Mutating a helical minibinder against a Rap1a immunity protein domain

How can a binder grip a surface that mixes nonpolar side chains, glycines with no side chain at all, and polar groups that are costly to take out of water? A largely helical site on a Rap1a immunity protein domain-containing protein from Morganellaceae posed this problem.

Target sequence: MKKLLLLLLIPMPLFAQNYLWDGNSVHEYSQARERLMNDTLLDANDVVKSGMYSGYIAGTFDLGSGILFCPPRSVTLNQAMDVAAKHLKNSPEARNKQASHQVVDSFISAWPCPKK

Starting binder sequence: SEERIRRIFREFFNGFMVRAQGVLDEVQSLQAEAARTAGSGEELERAEREIVRLAMRLVAEALRDHARDAAVKKPERERLS

This is the structural model for those sequences.
Amino acid sequence: MKKLLLLLLIPMPLFAQNYLWDGNSVHEYSQARERLMNDTLLDANDVVKSGMYSGYIAGTFDLGSGILFCPPRSVTLNQAMDVAAKHLKNSPEARNKQASHQVVDSFISAWPCPKK
Amino acid sequence: SEERIRRIFREFFNGFMVRAQGVLDEVQSLQAEAARTAGSGEELERAEREIVRLAMRLVAEALRDHARDAAVKKPERERLS
Repeated sequence: MKKLLLLLLIPMPLFAQNYLWDGNSVHEYSQARERLMNDTLLDANDVVKSGMYSGYIAGTFDLGSGILFCPPRSVTLNQAMDVAAKHLKNSPEARNKQASHQVVDSFISAWPCPKK
Repeated sequence: SEERIRRIFREFFNGFMVRAQGVLDEVQSLQAEAARTAGSGEELERAEREIVRLAMRLVAEALRDHARDAAVKKPERERLS
């Protein structure tokens, strides 16, 4: 209860913090990864954004595996990044929603858990 | 519950996004400084390559710090599964 009240009492920063964690932000980071993979000229912004994408996907995958989605042990980080990138690219209408929901939904679709 | 688990993920991801934005802001600040202080195109290109190398280090550090934070919270996550 106190933590929920503290979340409600934490003021908005002077800049628009809420827009940094929606599907639009993660989509942009996935596009930076695609540019690095397809471009011979390195851009420091794309290096950072691509690394952020990698960490976001790795964290989501590690936290949710065996709980929300059930990937086989052979799934690589690059594959997980491609799965999430495909979902974000193909679902523009959902990008204004929370980034974690979009990434998790892509992993649930790709690797649903068996029924108990 | 699944909703409680999603809330915990949301808390972790918000923290990661703040960390990620901090790294991006630092790199953009360095790029702006390089653009302001470089005396030639060749000097700017050299500064940009140095900033790329730094960006790789900052990203690696941020990933390690985020992984450490996730590992600290892993026992709580496992209790909820």

The 81-residue binder laid two helices against the site. Each candidate was made from the working design, the best variant up to that point, and compared with it. All structures were computed, and every binding outcome was inferred from them rather than measured. Residues below belong to the binder unless assigned to the target.

1. Think of Arg77→Leu as a large upgrade to predicted binding. On helix 2, arginine had hydrogen-bonded to the backbone of target Asp62 and Leu63 and rested against target Leu63 and Ile67. Leucine kept only the packing against target Leu63, but His66 and Lys74 gained hydrogen bonds to the target backbone. A compact nonpolar side chain may have let the helix seat better. The mutation was kept.

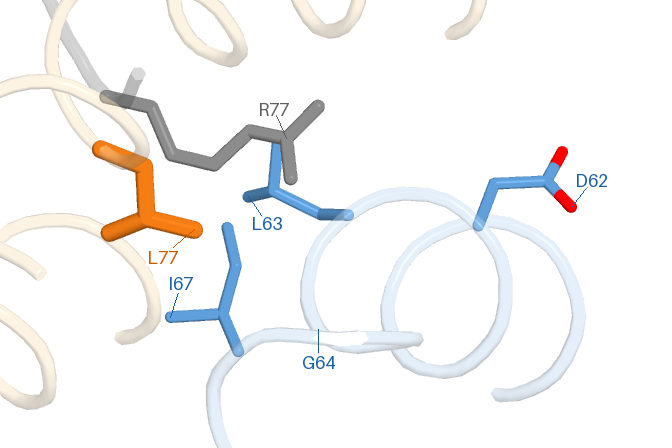
Arg77→Leu near target Asp62, Leu63 and Ile67, with the old side chain gray, the new one orange and target residues blue. Here and below, any dashes link polar atoms that lie close in one sampled model; only those that persist from model to model count as bonds in the text.

2. The Lys74→Met candidate was predicted to engage the target far less strongly than the working design did. Methionine preserved this helix 2 position's contact with target Leu63 but could not replace lysine's hydrogen bonds to the backbone of target Asp62, Leu63 and Ser65. Their loss probably explained the decline, and lysine stayed.

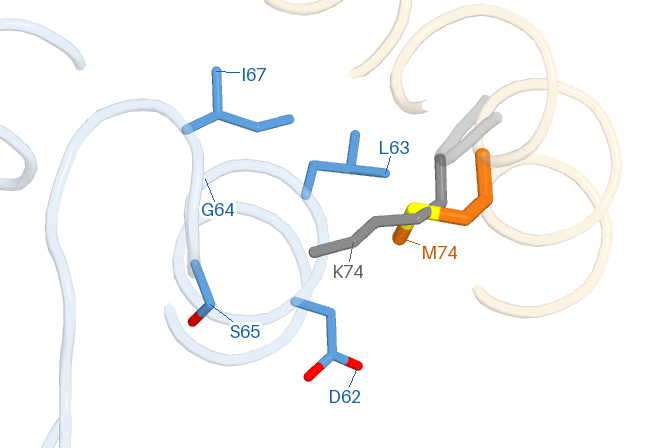
Lys74→Met beside target Asp62, Leu63 and Ser65.

3. According to the model, Met17→Trp likely had little effect on binding. Both side chains reached from helix 1 to target Trp21 and Tyr29, with tryptophan exchanging target Tyr56 for Val26. New packing elsewhere may have offset His66's lost hold on target Gly55. Methionine was retained.

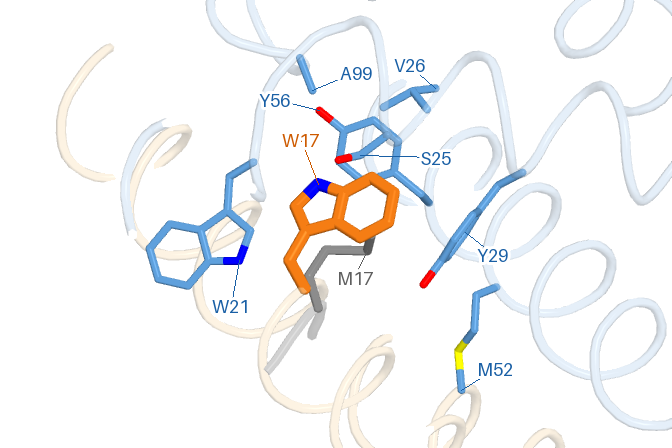
Met17→Trp among target Trp21, Val26, Tyr29 and Tyr56.

4. Val18→Ile was best regarded as neutral for predicted binding. Valine, on helix 1, had touched target Trp21, whereas isoleucine found no lasting partner, suggesting that the contact mattered little. The working design was unchanged.

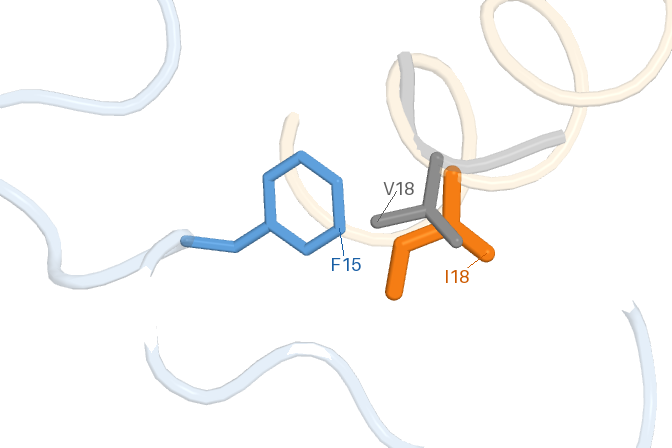
Val18→Ile near target Phe15, with the old binder laid onto the new pose.

5. In the prediction, the Leu77→Ser candidate engaged the target far more weakly than the working design. The small, polar serine lost contact with target Leu63, and Lys74 lost its bonds to the backbone of target Leu63 and Ser65. Removing arginine was therefore not enough: leucine's nonpolar bulk appeared to support the neighboring hydrogen bonds. Leucine remained.

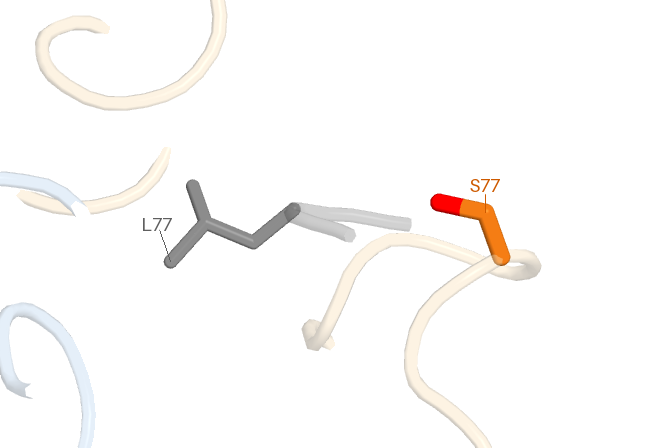
Leu77→Ser, with the old binder laid onto the new pose and no target residue close enough to draw.

6. From what the model said, Phe9→Ile + Arg10→Asp likely enhanced binding. On helix 1, phenylalanine had covered target Leu63, Gly64 and Leu68, while isoleucine met only the first. Arginine had merely grazed target Gln98 and Ser100, but aspartate packed against and hydrogen-bonded to both, as suits a short hydrogen-bond acceptor. Neither mutation could be credited alone, and both were carried forward.

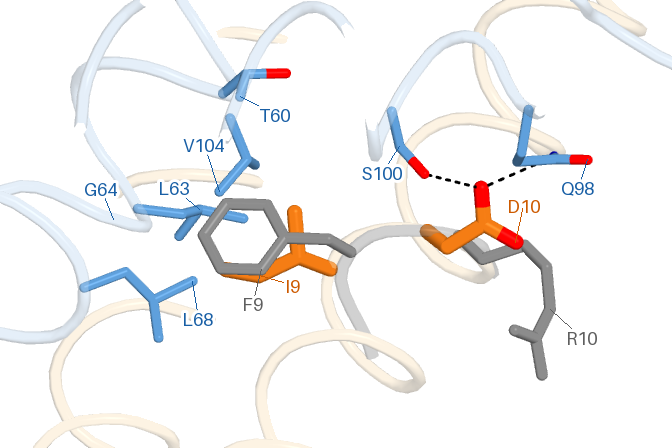
Phe9→Ile + Arg10→Asp with target Leu63, Leu68, Gln98 and Ser100.

7. Think of Ala20→Val + Ile51→Leu as a neutral pair for modelled binding. Valine on helix 1 reached only target Met52, as alanine had, and position 51 on helix 2 still just brushed target Ala44. Neither mutation was adopted.

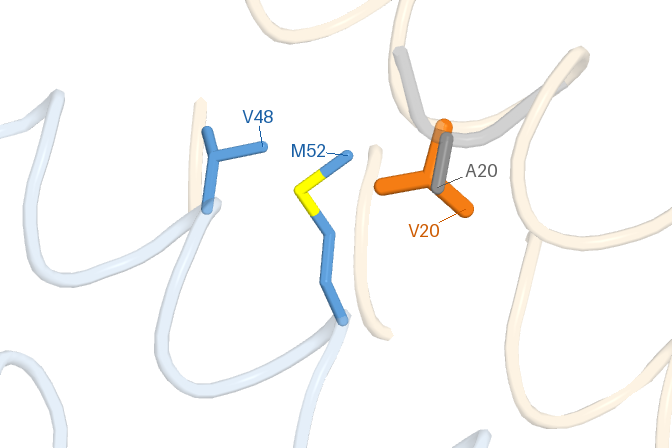
Ala20→Val beside target Val48 and Met52.

8. The Ile9→Val + Asp10→Gln candidate was expected to bind less strongly than the working design. Valine still touched target Leu63, but glutamine kept only the hydrogen bond to target Ser100 and lost target Gln98. Reduced nonpolar bulk, a poorer polar fit or both could have been responsible. The pair was dropped.

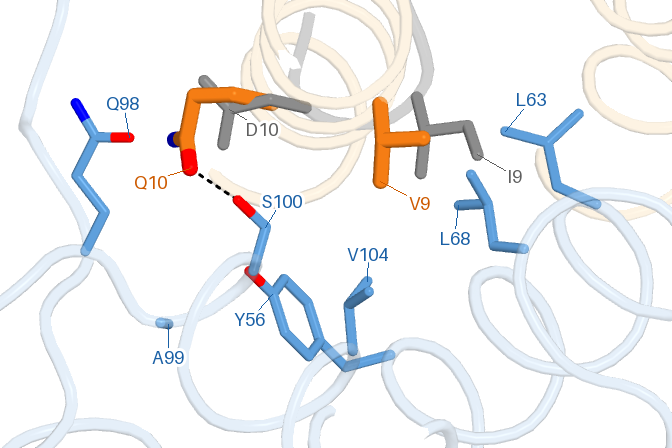
Ile9→Val + Asp10→Gln with target Leu63, Gln98 and Ser100.

9. By the model's account, Ile9→Tyr likely diminished binding. Tyrosine reached target Leu68 as well as Leu63, but Glu2 and Ile5 lost their packing on the target loop bearing Ile67 and Leu68. The bulky ring may have nudged the start of helix 1 away. Isoleucine stayed.

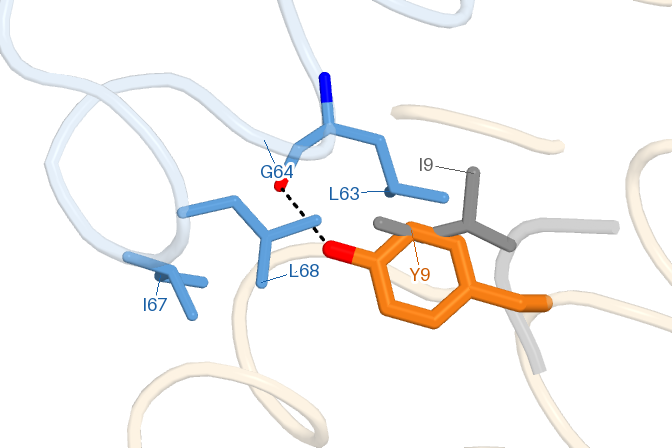
Ile9→Tyr near target Leu63, Ile67 and Leu68.

10. Glu78→Phe amounted to a downgrade in predicted binding. Glutamate, late in helix 2, had scarcely met target Ile67, whereas phenylalanine lay against target Leu63. However, Arg6 lost its salt bridge to target Asp105, and Asp10 its packing against target Gln98 and Ser100. These distant losses apparently outweighed the local gain, and the candidate was set aside.

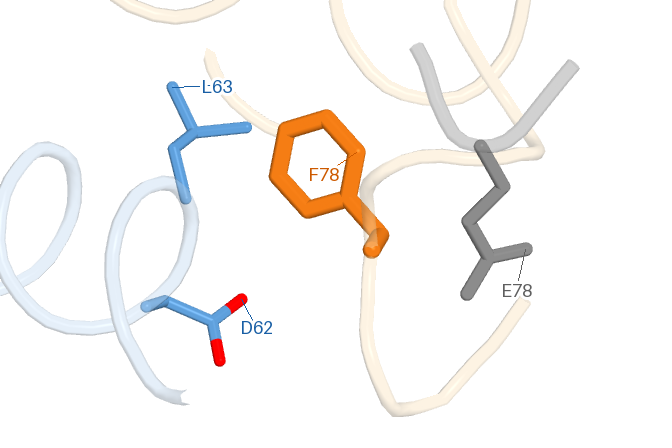
Glu78→Phe near target Asp62 and Leu63, with the old binder laid onto the new pose.

11. As modelled, the Asp25→Val candidate engaged the target about as strongly as the working design. Neither side chain at this helix 1 position made a stable target contact, so removing the charge presumably cost nothing at the interface. Aspartate was retained.

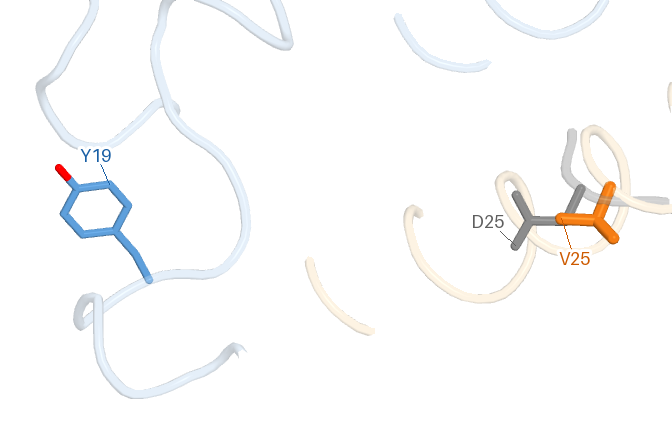
Asp25→Val with target Tyr19.

12. The model indicated that Val18→Ile, now in the updated working design, likely left binding unchanged. Both side chains only skimmed target Trp21, consistent with a peripheral position. Valine stayed.

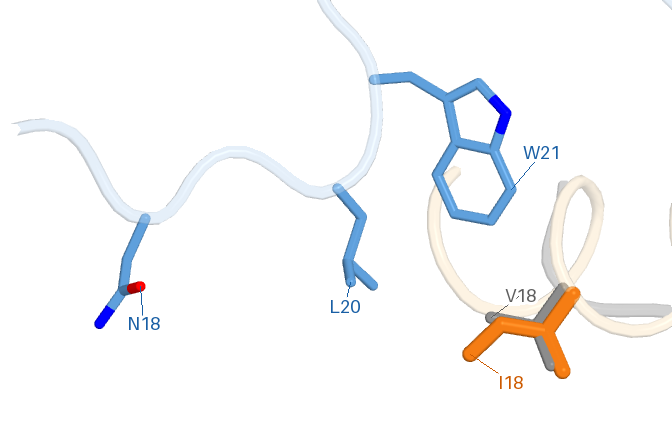
Val18→Ile near target Asn18, Leu20 and Trp21.

13. Think of Asp25→Leu as neutral for computed binding. Like aspartate and valine, leucine found no steady partner, so its larger nonpolar surface seemingly had nothing to cover. It was not carried forward.

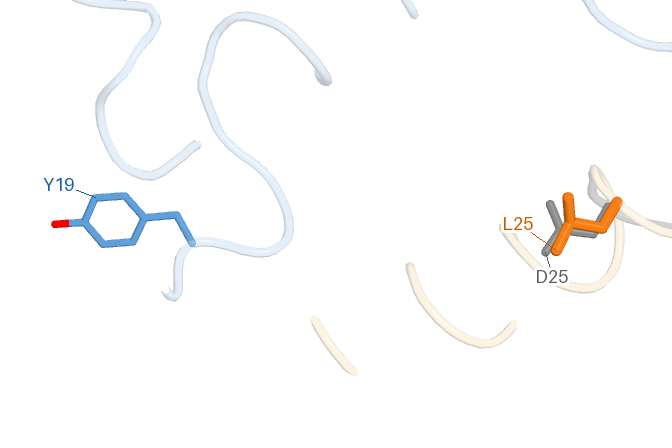
Asp25→Leu with target Tyr19.

14. The Ala20→Met candidate was predicted to engage the target more strongly than the working design did. Alanine had touched only target Met52, while methionine also reached target Val48 and Gly51. Glycine leaves room on a helix surface, and the long, flexible side chain probably filled space that alanine and valine could not. The mutation was kept.

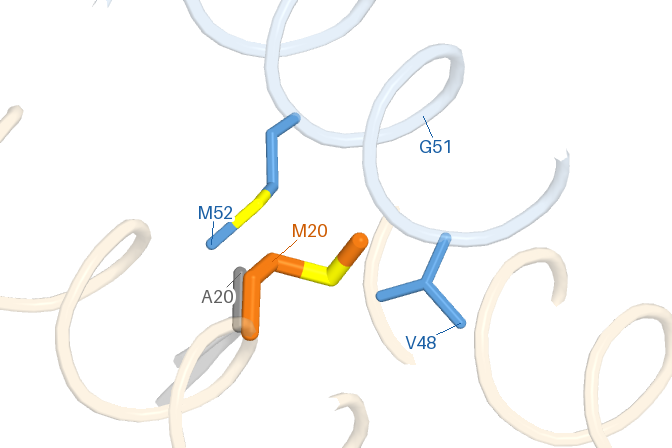
Ala20→Met with target Val48, Gly51 and Met52.

15. According to the model, Phe13→Leu likely enhanced binding. Leucine, on helix 1, kept the contacts with target Tyr56 and Gly59 but gave up target Thr60, while Arg6 gained packing against target Val104. The smaller side chain may have eased the fit, though the contacts alone did not explain the gain. Leucine entered the working design.

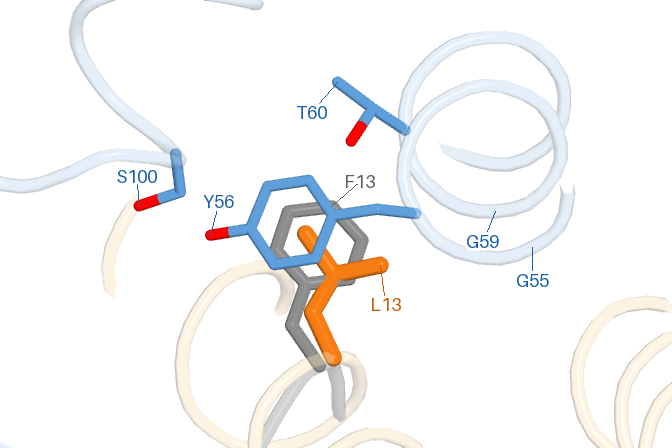
Phe13→Leu beside target Tyr56, Gly59 and Thr60.

16. Asn14→Gln + Gln28→Ser could be considered neutral for predicted binding. Along helix 1, Gln14 touched target Trp21 more lightly than asparagine had, and Ser28 preserved the hydrogen bond to target Asn45, which seemed to accept either polar partner. Neither mutation was kept.

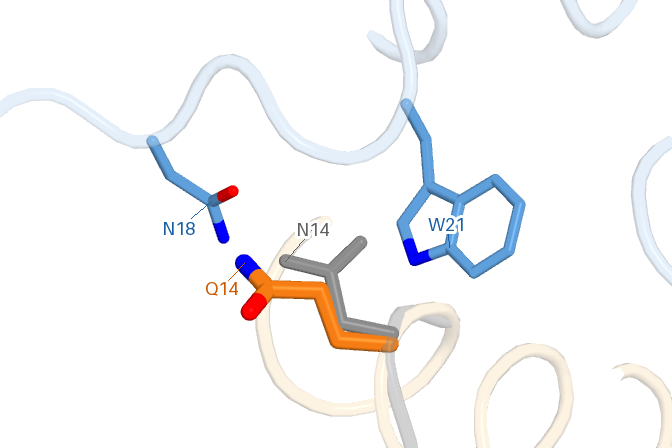
Asn14→Gln near target Asn18 and Trp21.

17. The Arg6→Thr + Ile51→Met candidate was expected to bind about as strongly as the working design. Threonine on helix 1 traded arginine's salt bridge to target Asp105 and contact with target Val104 for packing against target His101. Position 51 remained marginal. A new hydrogen bond from Gln31 to target Asp43 may have compensated, and the working design stood.

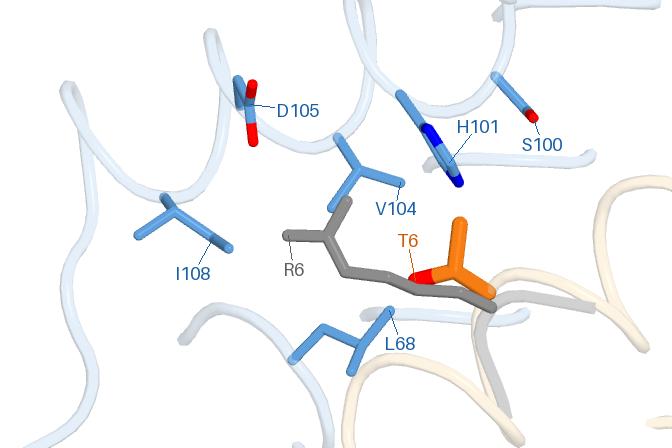
Arg6→Thr with target His101, Val104 and Asp105.

The best design overall was candidate 15, which carried Phe9→Ile + Arg10→Asp + Phe13→Leu + Ala20→Met + Arg77→Leu. It had a confidently modelled interface and was predicted to bind far better than the start.

Final binder sequence: SEERIRRIIDEFLNGFMVRMQGVLDEVQSLQAEAARTAGSGEELERAEREIVRLAMRLVAEALRDHARDAAVKKPELERLS

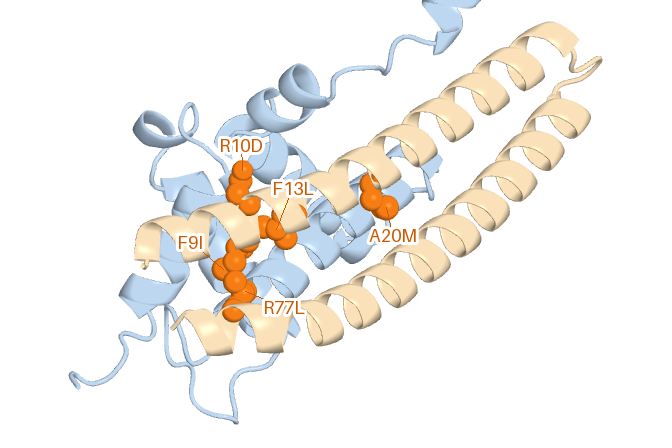
The whole final complex, with the target pale blue, the binder pale orange and side chains that differ from the start as orange spheres.

Against this target, the predictions most strongly favored a pairing on helix 2: nonpolar Leu77 against target Leu63, and Lys74 donating hydrogen bonds to the nearby target backbone. On helix 1 they favored side chains sized to the surface, with a long Met20 reaching target Gly51 and a moderate Leu13 over target Gly59. Ile9 at target Leu63 was favored together with Asp10, which bonded to target Gln98 and Ser100.

The predictions argued against arginine or serine at position 77, methionine at 74, tyrosine at 9, phenylalanine at 78, and Val9 combined with Gln10. Extra nonpolar bulk at the peripheral positions 18 and 25 offered nothing. In general, they favored added packing where it left the neighboring contacts intact.